A tryptophan is the most distinctive residue of this site on a bacterial NTP pyrophosphohydrolase MazG-like domain-containing protein. The site also includes a short loop, several nonpolar side chains and many acidic ones. The binder is a 68-residue helical minibinder. All structures here are computed, and every verdict on binding comes from a predicted score for the interface, not from measurement.

Target sequence: MYEKEKELFAEMMDIIAKLRGPEGCLWDRKQTLESLAPNIIEEAKEVSDAVEAKDMDNLCEELGDLLMVILMKIEIAKEKDLFTYSDVLDGAIEKFTRRHPHVFGDVKVNTSEEALSIWKKVKQEEKEENNKNINSLD

Starting binder: RRRRYTRRELRRLLRRFFRFYEKWFRRYSPDIGDEFEEAAEDFFANNDNSFESFFDFMNDFFEEYLEQ

Predicted structure:
């Protein structure tokens, strides 16, 4: 499932690596996590604006632009040995599945209100666990 | 293996890249954005629309308008 999309994601990452590579584009090679910080905020706003305008062609384009900036920041992090594409994706998948036990676990719910309640409970438990870990570090 | 692009597919992809970069170069100044837009139209009129010609164009533009 999603075999074409898997190939397209790999191609996007290869293009970004080529843009920043030794024979790529000087502007792209010069960008940093800090210099691209305004860019991601602007792209997210353009996505929101496209939804409000009900402009589906522009929405498709702006989602692609936002994704490219996200991937470029991950590529920079990878170059600096901070984290990788796999780290970002694995972390997001783990968090999302943990927060939805009625879909990906064995918790049963009958209404959307019960599902929201579980989501809030799991999120609160995560906050409490994070606070414990911070407090136990000395 | 990497995907191979038809000539038409590559031209469409490069137009998307030009719109993306024009947006960012206008953040330096409206004048730089205008220069990039004009140069991009000239690129599509006068080049084979390859990744290699696109990289050359981008680096020439950077060196002329954006490099300190």
């Amino acid at each position: 499932m999603y075999e074409k999309e898997k190939e397209l994601f790999a191609e996007m990452m290869d293009i970004i690596a080529k843009l920043r590579g030794p024979e790529g584009c000087l502007w792209d090679r010069k960008q940093t996590l800090e210099s691209l910080a305004p860019n991601i905020i602007e792209e997210a706003k353009e996505v929101s604006d496209a939804v409000e305008a009900k402009d589906m062609d522009n929405l498709c384009e702006e989602l692609g632009d936002l994704l490219m900036v996200i991937l470029m920041k991950i590529e920079i992090a990878k170059e600096k040995d901070l984290f990788t594409y796999s780290d970002v994706l694995d972390g997001a998948i783990e968090k999302f599945t943990r927060r939805h036990p009625h879909v990906f676990g064995d918790v049963k719910v009958n209404t959307s209100e019960e599902a929201l309640s579980i989501w809030k409970k799991v999120k609160q438990e995560e906050k409490e666990e994070n606070n414990k870990n911070i407090n136990s570090l000395d | 293996r990497r995907r191979r692009y038809t000539r038409r597919e590559l031209r469409r992809l490069l137009r998307r890249f030009f719109r993306f970069y024009e947006k960012w170069f206008r953040r330096y100044s409206p004048d730089i954005g205008d220069e990039f837009e004009e140069a991009a139209e000239d690129f599509f009129a006068n080049n084979d629309n390859s990744f290699e010609s696109f990289f050359d164009f981008m680096n020439d533009f950077f060196e002329e308008y954006l490099e300190q």

Each variant makes swaps in the baseline, the best binder so far. Residues belong to the binder unless identified as the target's.

What does K23N/F25A do to the starting design?

Prediction: The calculation disfavors it. In the baseline's first helix, K23 forms salt bridges with target E43, E46, E62 and D65, while F25 rests against target W27. The variant cannot be placed reliably, so its contacts are unknown. Losing either the charge or the ring could be responsible.

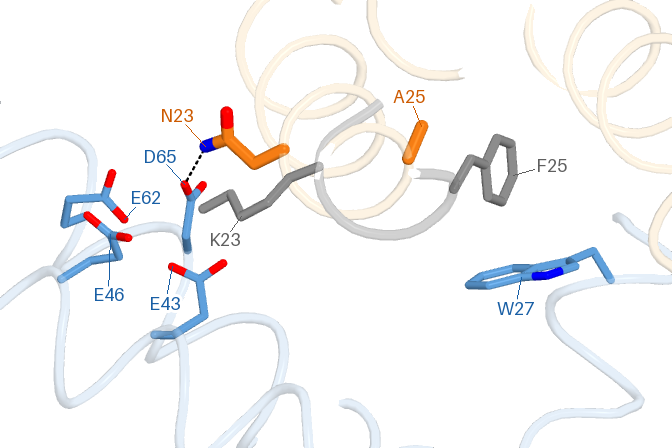
K23N/F25A is shown with old side chains in gray, new ones in orange, and target W27, E43, E46, E62 and D65 in blue. The close-ups each come from a single predicted structure, whose polar contacts are dashed; a bond that most other predictions lack is treated as absent in the text.

How does F62Y, in the third helix, fare?

Prediction: The modelled interface improves, and this becomes the baseline. Both rings lie against target L26, W27 and K30, so the contacts do not explain the gain. The added hydroxyl may suit the partly polar surroundings near the lysine.

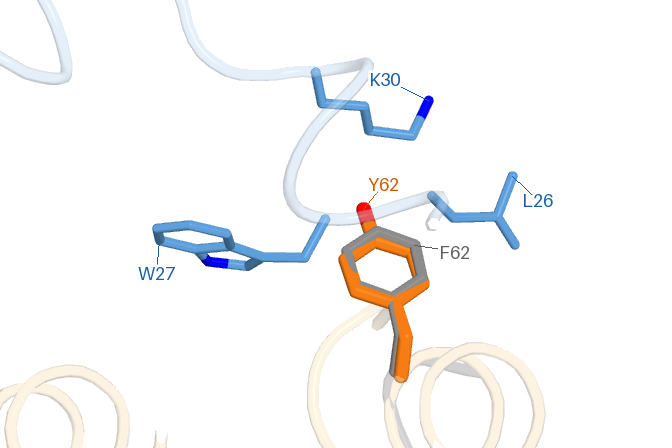
F62Y is shown with target L26, W27 and K30.

What follows from R3P/Y28H/E63Q?

Prediction: This variant is inferior by the score. Position 3 gives up a salt bridge to target E11, and position 28 a hydrogen bond to target W27, while Q63 still meets target L26. The lost polar links may outweigh packing gained elsewhere, though no swap is tested alone.

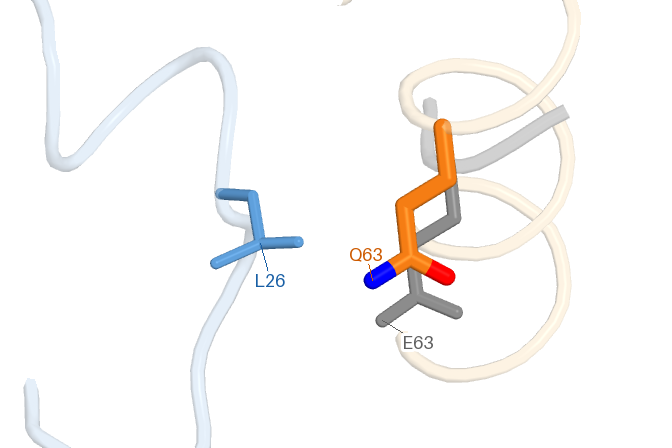
E63Q is shown beside target L26.

What is the effect of L10M/F55I?

Prediction: The calculation favors the pair, and both swaps carry forward. Neither residue at position 10 makes lasting contact. In the third helix, F55 covers target K18, L19 and C25, whereas I55 meets target G24 and C25. F51 takes over target K18 and L19, and F17 gains target M68, suggesting that a smaller side chain lets others settle in.

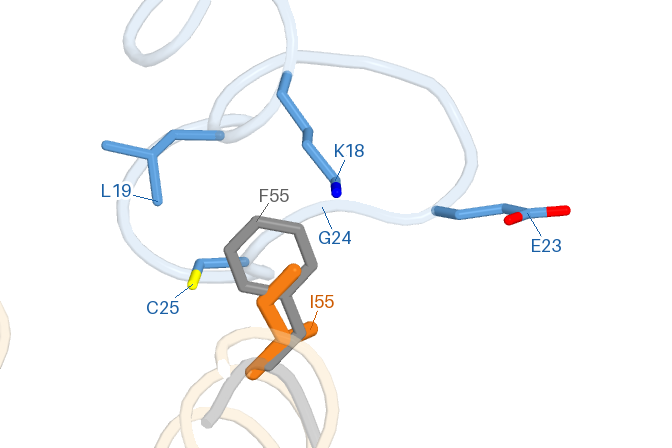
F55I appears with target K18, L19, G24 and C25.

How does Y5R/Y21H/W24Q compare?

Prediction: The modelled interface deteriorates. R5 forms a salt bridge with target E11 in place of tyrosine's hydrogen bond and packing. H21 retains the contacts with target W27 and D28. Q24 stays against target W27 and hydrogen-bonds to target N39, but loses tryptophan's reach to target V69. This variant alone cannot apportion the loss.

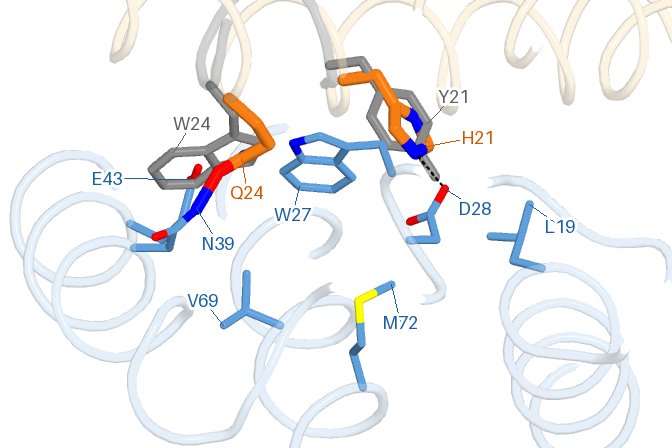
Y21H/W24Q appears with target W27, D28, N39 and V69.

What happens with R1K/F51H/F54Y?

Prediction: It is strongly disfavored by the calculation, which finds no dependable bound arrangement. In the baseline, R1 and F54 only graze target D14 and L19, respectively, while F51 sits against target K18 and L19. A more polar ring at 51 is a plausible cause, though not an isolated one.

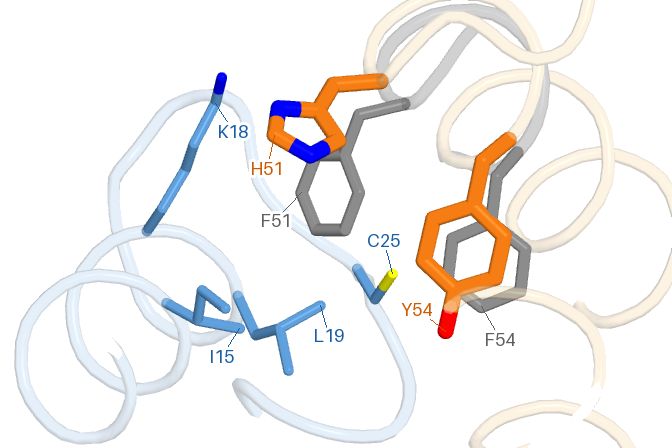
F51H/F54Y is overlaid on the earlier design's pose, with target I15, K18, L19 and C25.

Where does R16K/R27E/Y62A stand?

Prediction: By the score, it is inferior. K16 loses arginine's light contact with target E61, G64 and D65. E27 hydrogen-bonds to the backbone of target N39 but brings negative charge near target E43. A62 merely brushes target W27, where tyrosine also covered target L26 and K30. Repulsion and lost packing may both contribute.

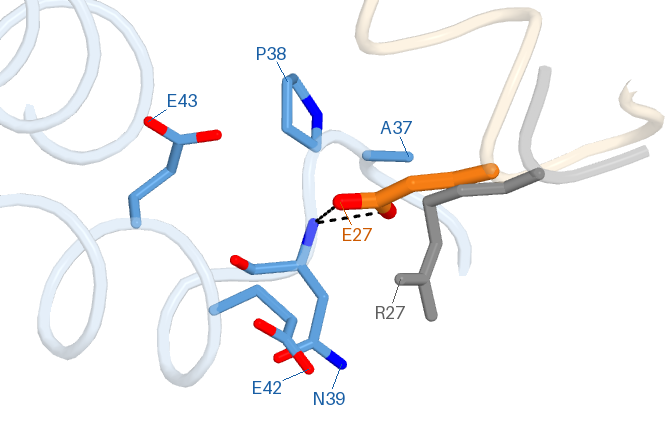
R27E is drawn with target P38, N39, E42 and E43.

What does N59P do?

Prediction: The modelled interface deteriorates sharply. N59 lies against target L26 and hydrogen-bonds to the backbone of target G24 and L26, while the proline variant has no trustworthy placement. Proline cannot donate hydrogen bonds and may also distort the third helix.

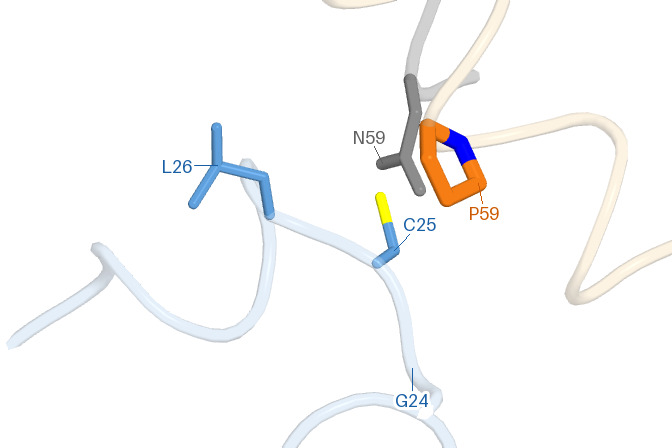
N59P is drawn with target G24, C25 and L26.

How is F20Q/L66Y judged?

Prediction: It is far inferior by the score. F20 spans target D65, M68, V69 and M72, but glutamine reaches only the aspartate, hydrogen-bonding to its backbone. Y66 makes fuller contact with target W27 than leucine does, while Y28 loses its hydrogen bond there. Uncovering the nonpolar patch is the likeliest cost.

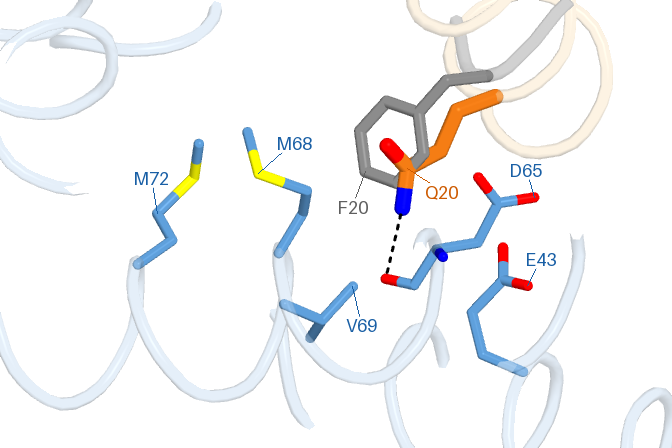
F20Q is shown with target D65, M68, V69 and M72.

What comes of R1S/W24Q?

Prediction: Favored by the calculation, it becomes the baseline. Position 1 stays at the fringe, near target D14. Q24 gives up target V69, keeps target W27 and hydrogen-bonds to target N39 and E43. An amide may suit these polar partners, although the earlier variant containing W24Q shows that the accompanying swaps matter.

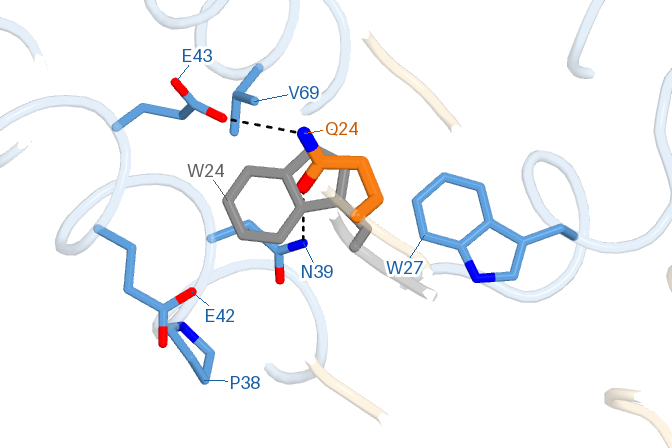
W24Q is shown with target W27, N39, E43 and V69.

What about E63L?

Prediction: The score is essentially unchanged, and the baseline keeps E63. Glutamate and leucine both lean on target L26, so this contact seems to gain little from a more hydrophobic side chain.

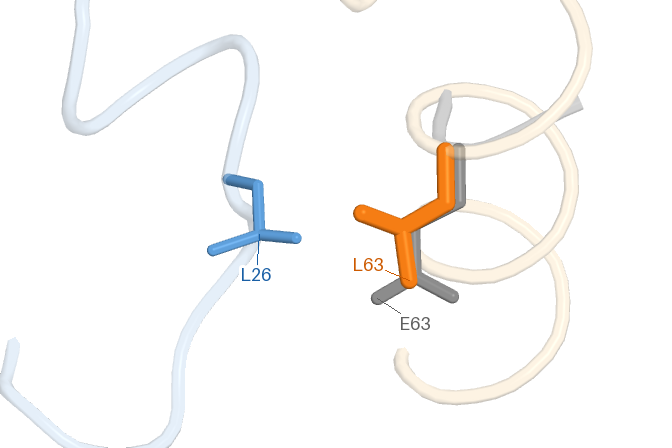
E63L appears beside target L26.

How does R19K/N59Y turn out?

Prediction: The calculation disfavors it heavily. K19 preserves the salt bridge to target E61, but nearby R16 loses its hold on target E61 and D65. Y59 still touches target L26, without asparagine's backbone hydrogen bonds. Their loss echoes N59P, though either swap could contribute.

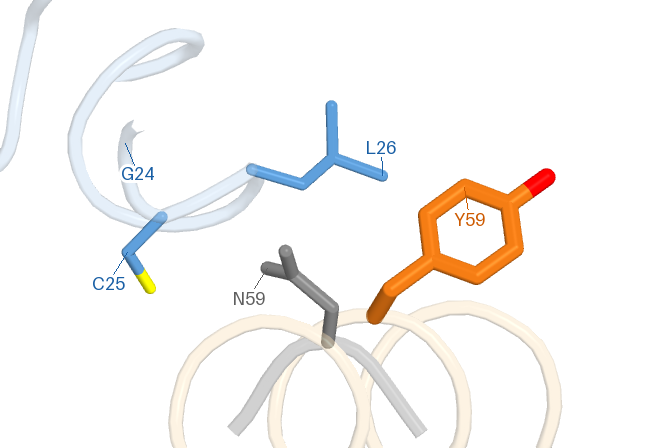
N59Y appears with target G24, C25 and L26.

What does Y21H do alone?

Prediction: The modelled interface deteriorates. Like tyrosine, histidine contacts target W27 and D28 and hydrogen-bonds to the latter, and some packing is even gained elsewhere. The contacts offer no explanation, but this swap may account for part of the Y5R/Y21H/W24Q result.

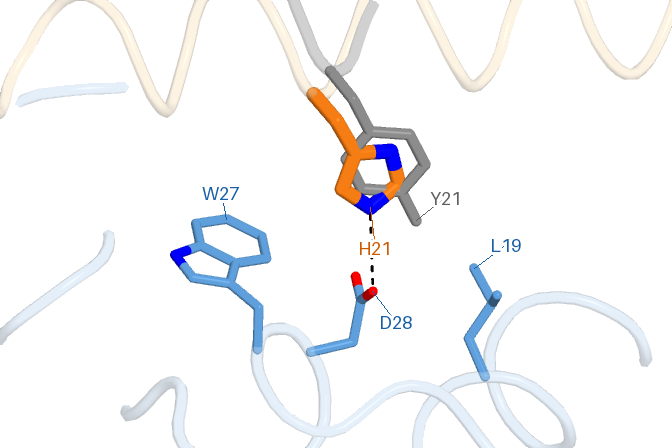
Y21H is drawn with target L19, W27 and D28.

Where does R19H/M58S land?

Prediction: The score rates it far inferior. Histidine, usually neutral, loses the salt bridge to target E61, and serine scarcely reaches target C25, where methionine rested. R16 again loses target E61 and D65. Both variants that replace R19 share that effect, hinting that it helps position R16.

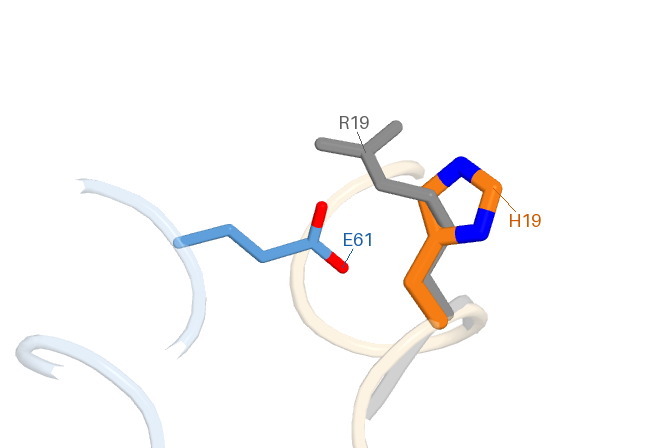
R19H is drawn beside target E61.

What results from R2L/F17L/D56R?

Prediction: This variant is superior by the score, and all three swaps join the baseline. In the N-terminal loop, R2 has no stable partner, whereas L2 nestles against target D14, I15 and K18. L17 leaves target I15, which L13 now meets, and only skims target M68. Position 56 stays out of contact. Leucine's new packing at position 2 may drive the gain, but it is not tested separately.

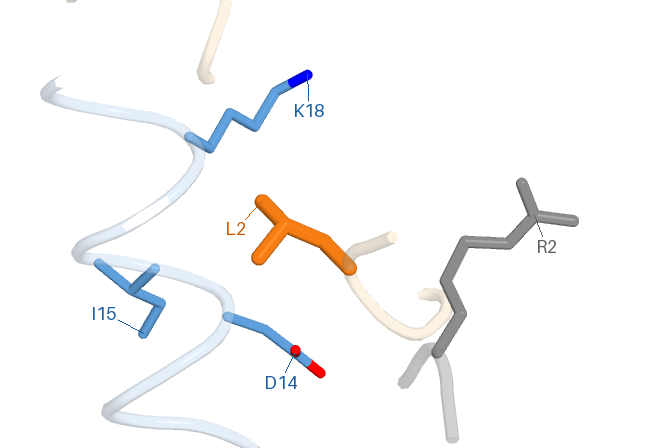
R2L is shown with target D14, I15 and K18, with the old binder overlaid on the new pose.

How does I55R/L66V fare?

Prediction: It is disfavored by the calculation. R55 keeps target G24 and adds target E23, while V66 loses leucine's faint touch on target W27. Despite new packing elsewhere, N59 loses its hydrogen bond to target G24 and F20 its contact with target M72, which may explain the decline.

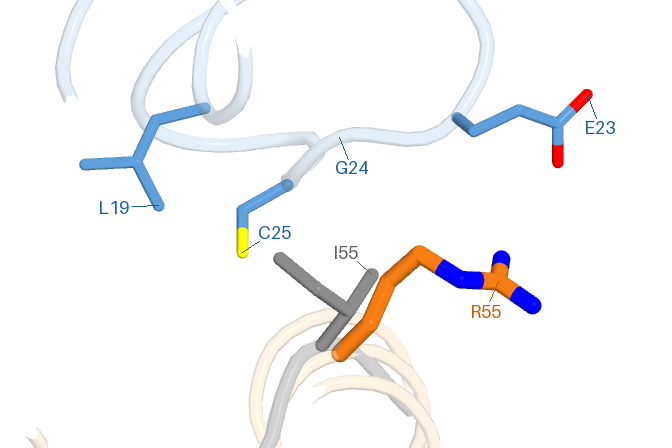
I55R is shown with target L19, E23, G24 and C25.

What is the effect of F25R?

Prediction: The modelled interface deteriorates markedly. Arginine still lies against target W27, and Y62 gains a hydrogen bond to target K30. However, F20 and K23 lose packing against target M72 and E43, respectively, and Y28 loses its hydrogen bond to target W27. The phenyl ring probably helps seat the first helix.

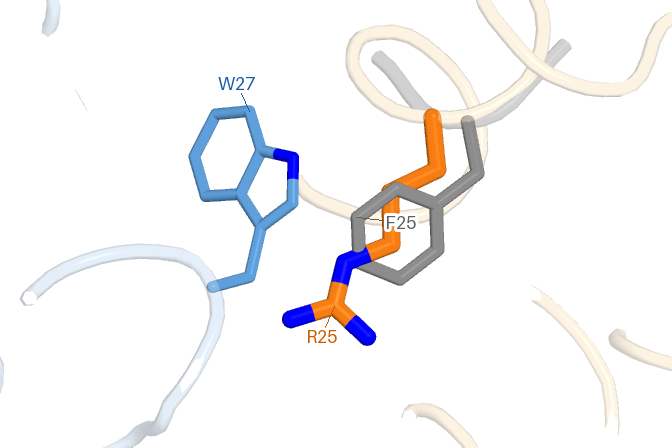
F25R appears beside target W27.

What happens with M10A/E22V/D48P?

Prediction: The variant is inferior by the score. None of these positions holds a persistent target contact before or after. Y62 loses target K30, while Y28 and I55 gain packing. The contacts give no clear cause, and an indirect effect on the binder's fold is possible.

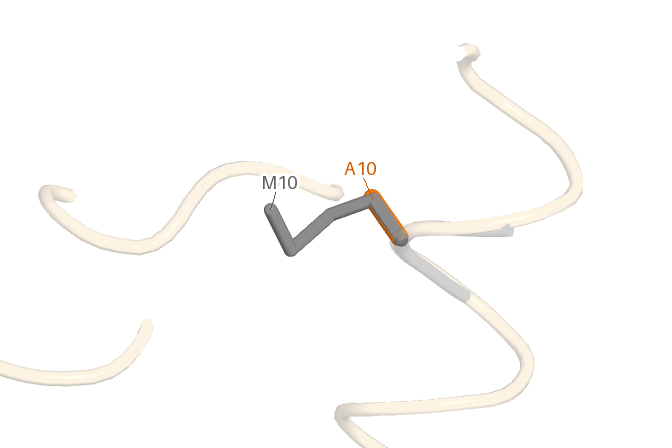
M10A is shown, with no target residue close enough to draw.

The best design overall carries R1S/R2L/L10M/F17L/W24Q/F55I/D56R/F62Y. It is far superior to the start by the score, and its interface is predicted with confidence.

Final binder: SLRRYTRREMRRLLRRLFRFYEKQFRRYSPDIGDEFEEAAEDFFANNDNSFESFIRFMNDFYEEYLEQ

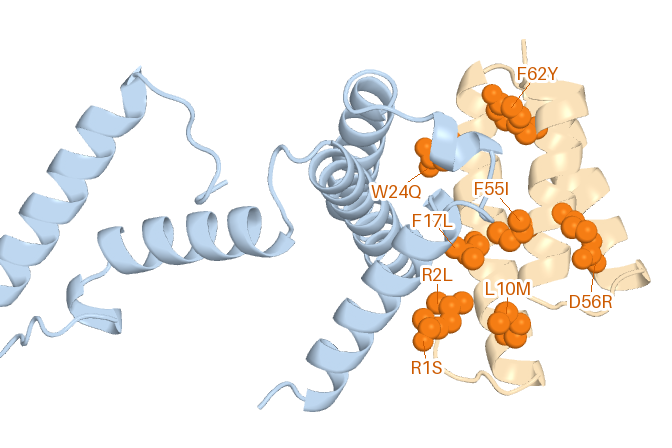
The final complex shows the target in pale blue, the binder in pale orange and side chains that differ from the start as orange spheres.

For this target, the predictions favor surrounding its W27 with aromatic residues: Y21, F25, Y28 and Y62. They also favor a large nonpolar ring at 20, over target M68, V69 and M72, and positive side chains facing the target's acidic cluster, with arginine at 16 and 19 and lysine at 23. Amides supply hydrogen bonds, from N59 to the backbone of target G24 and L26, and from Q24 to target N39 and E43. Nonpolar L2, L13, F51, I55 and M58 complete the interface along the target's stretch from D14 to C25. Many of these preferences are inferred from combined swaps.

Single swaps give the clearest predicted warnings: avoid histidine at 21, arginine at 25 and proline at 59. Combined swaps also argue for avoiding an acid at 27, loss of charge at 19 or 23, polar replacements at 20 or 51, and very small side chains at 58 or 62.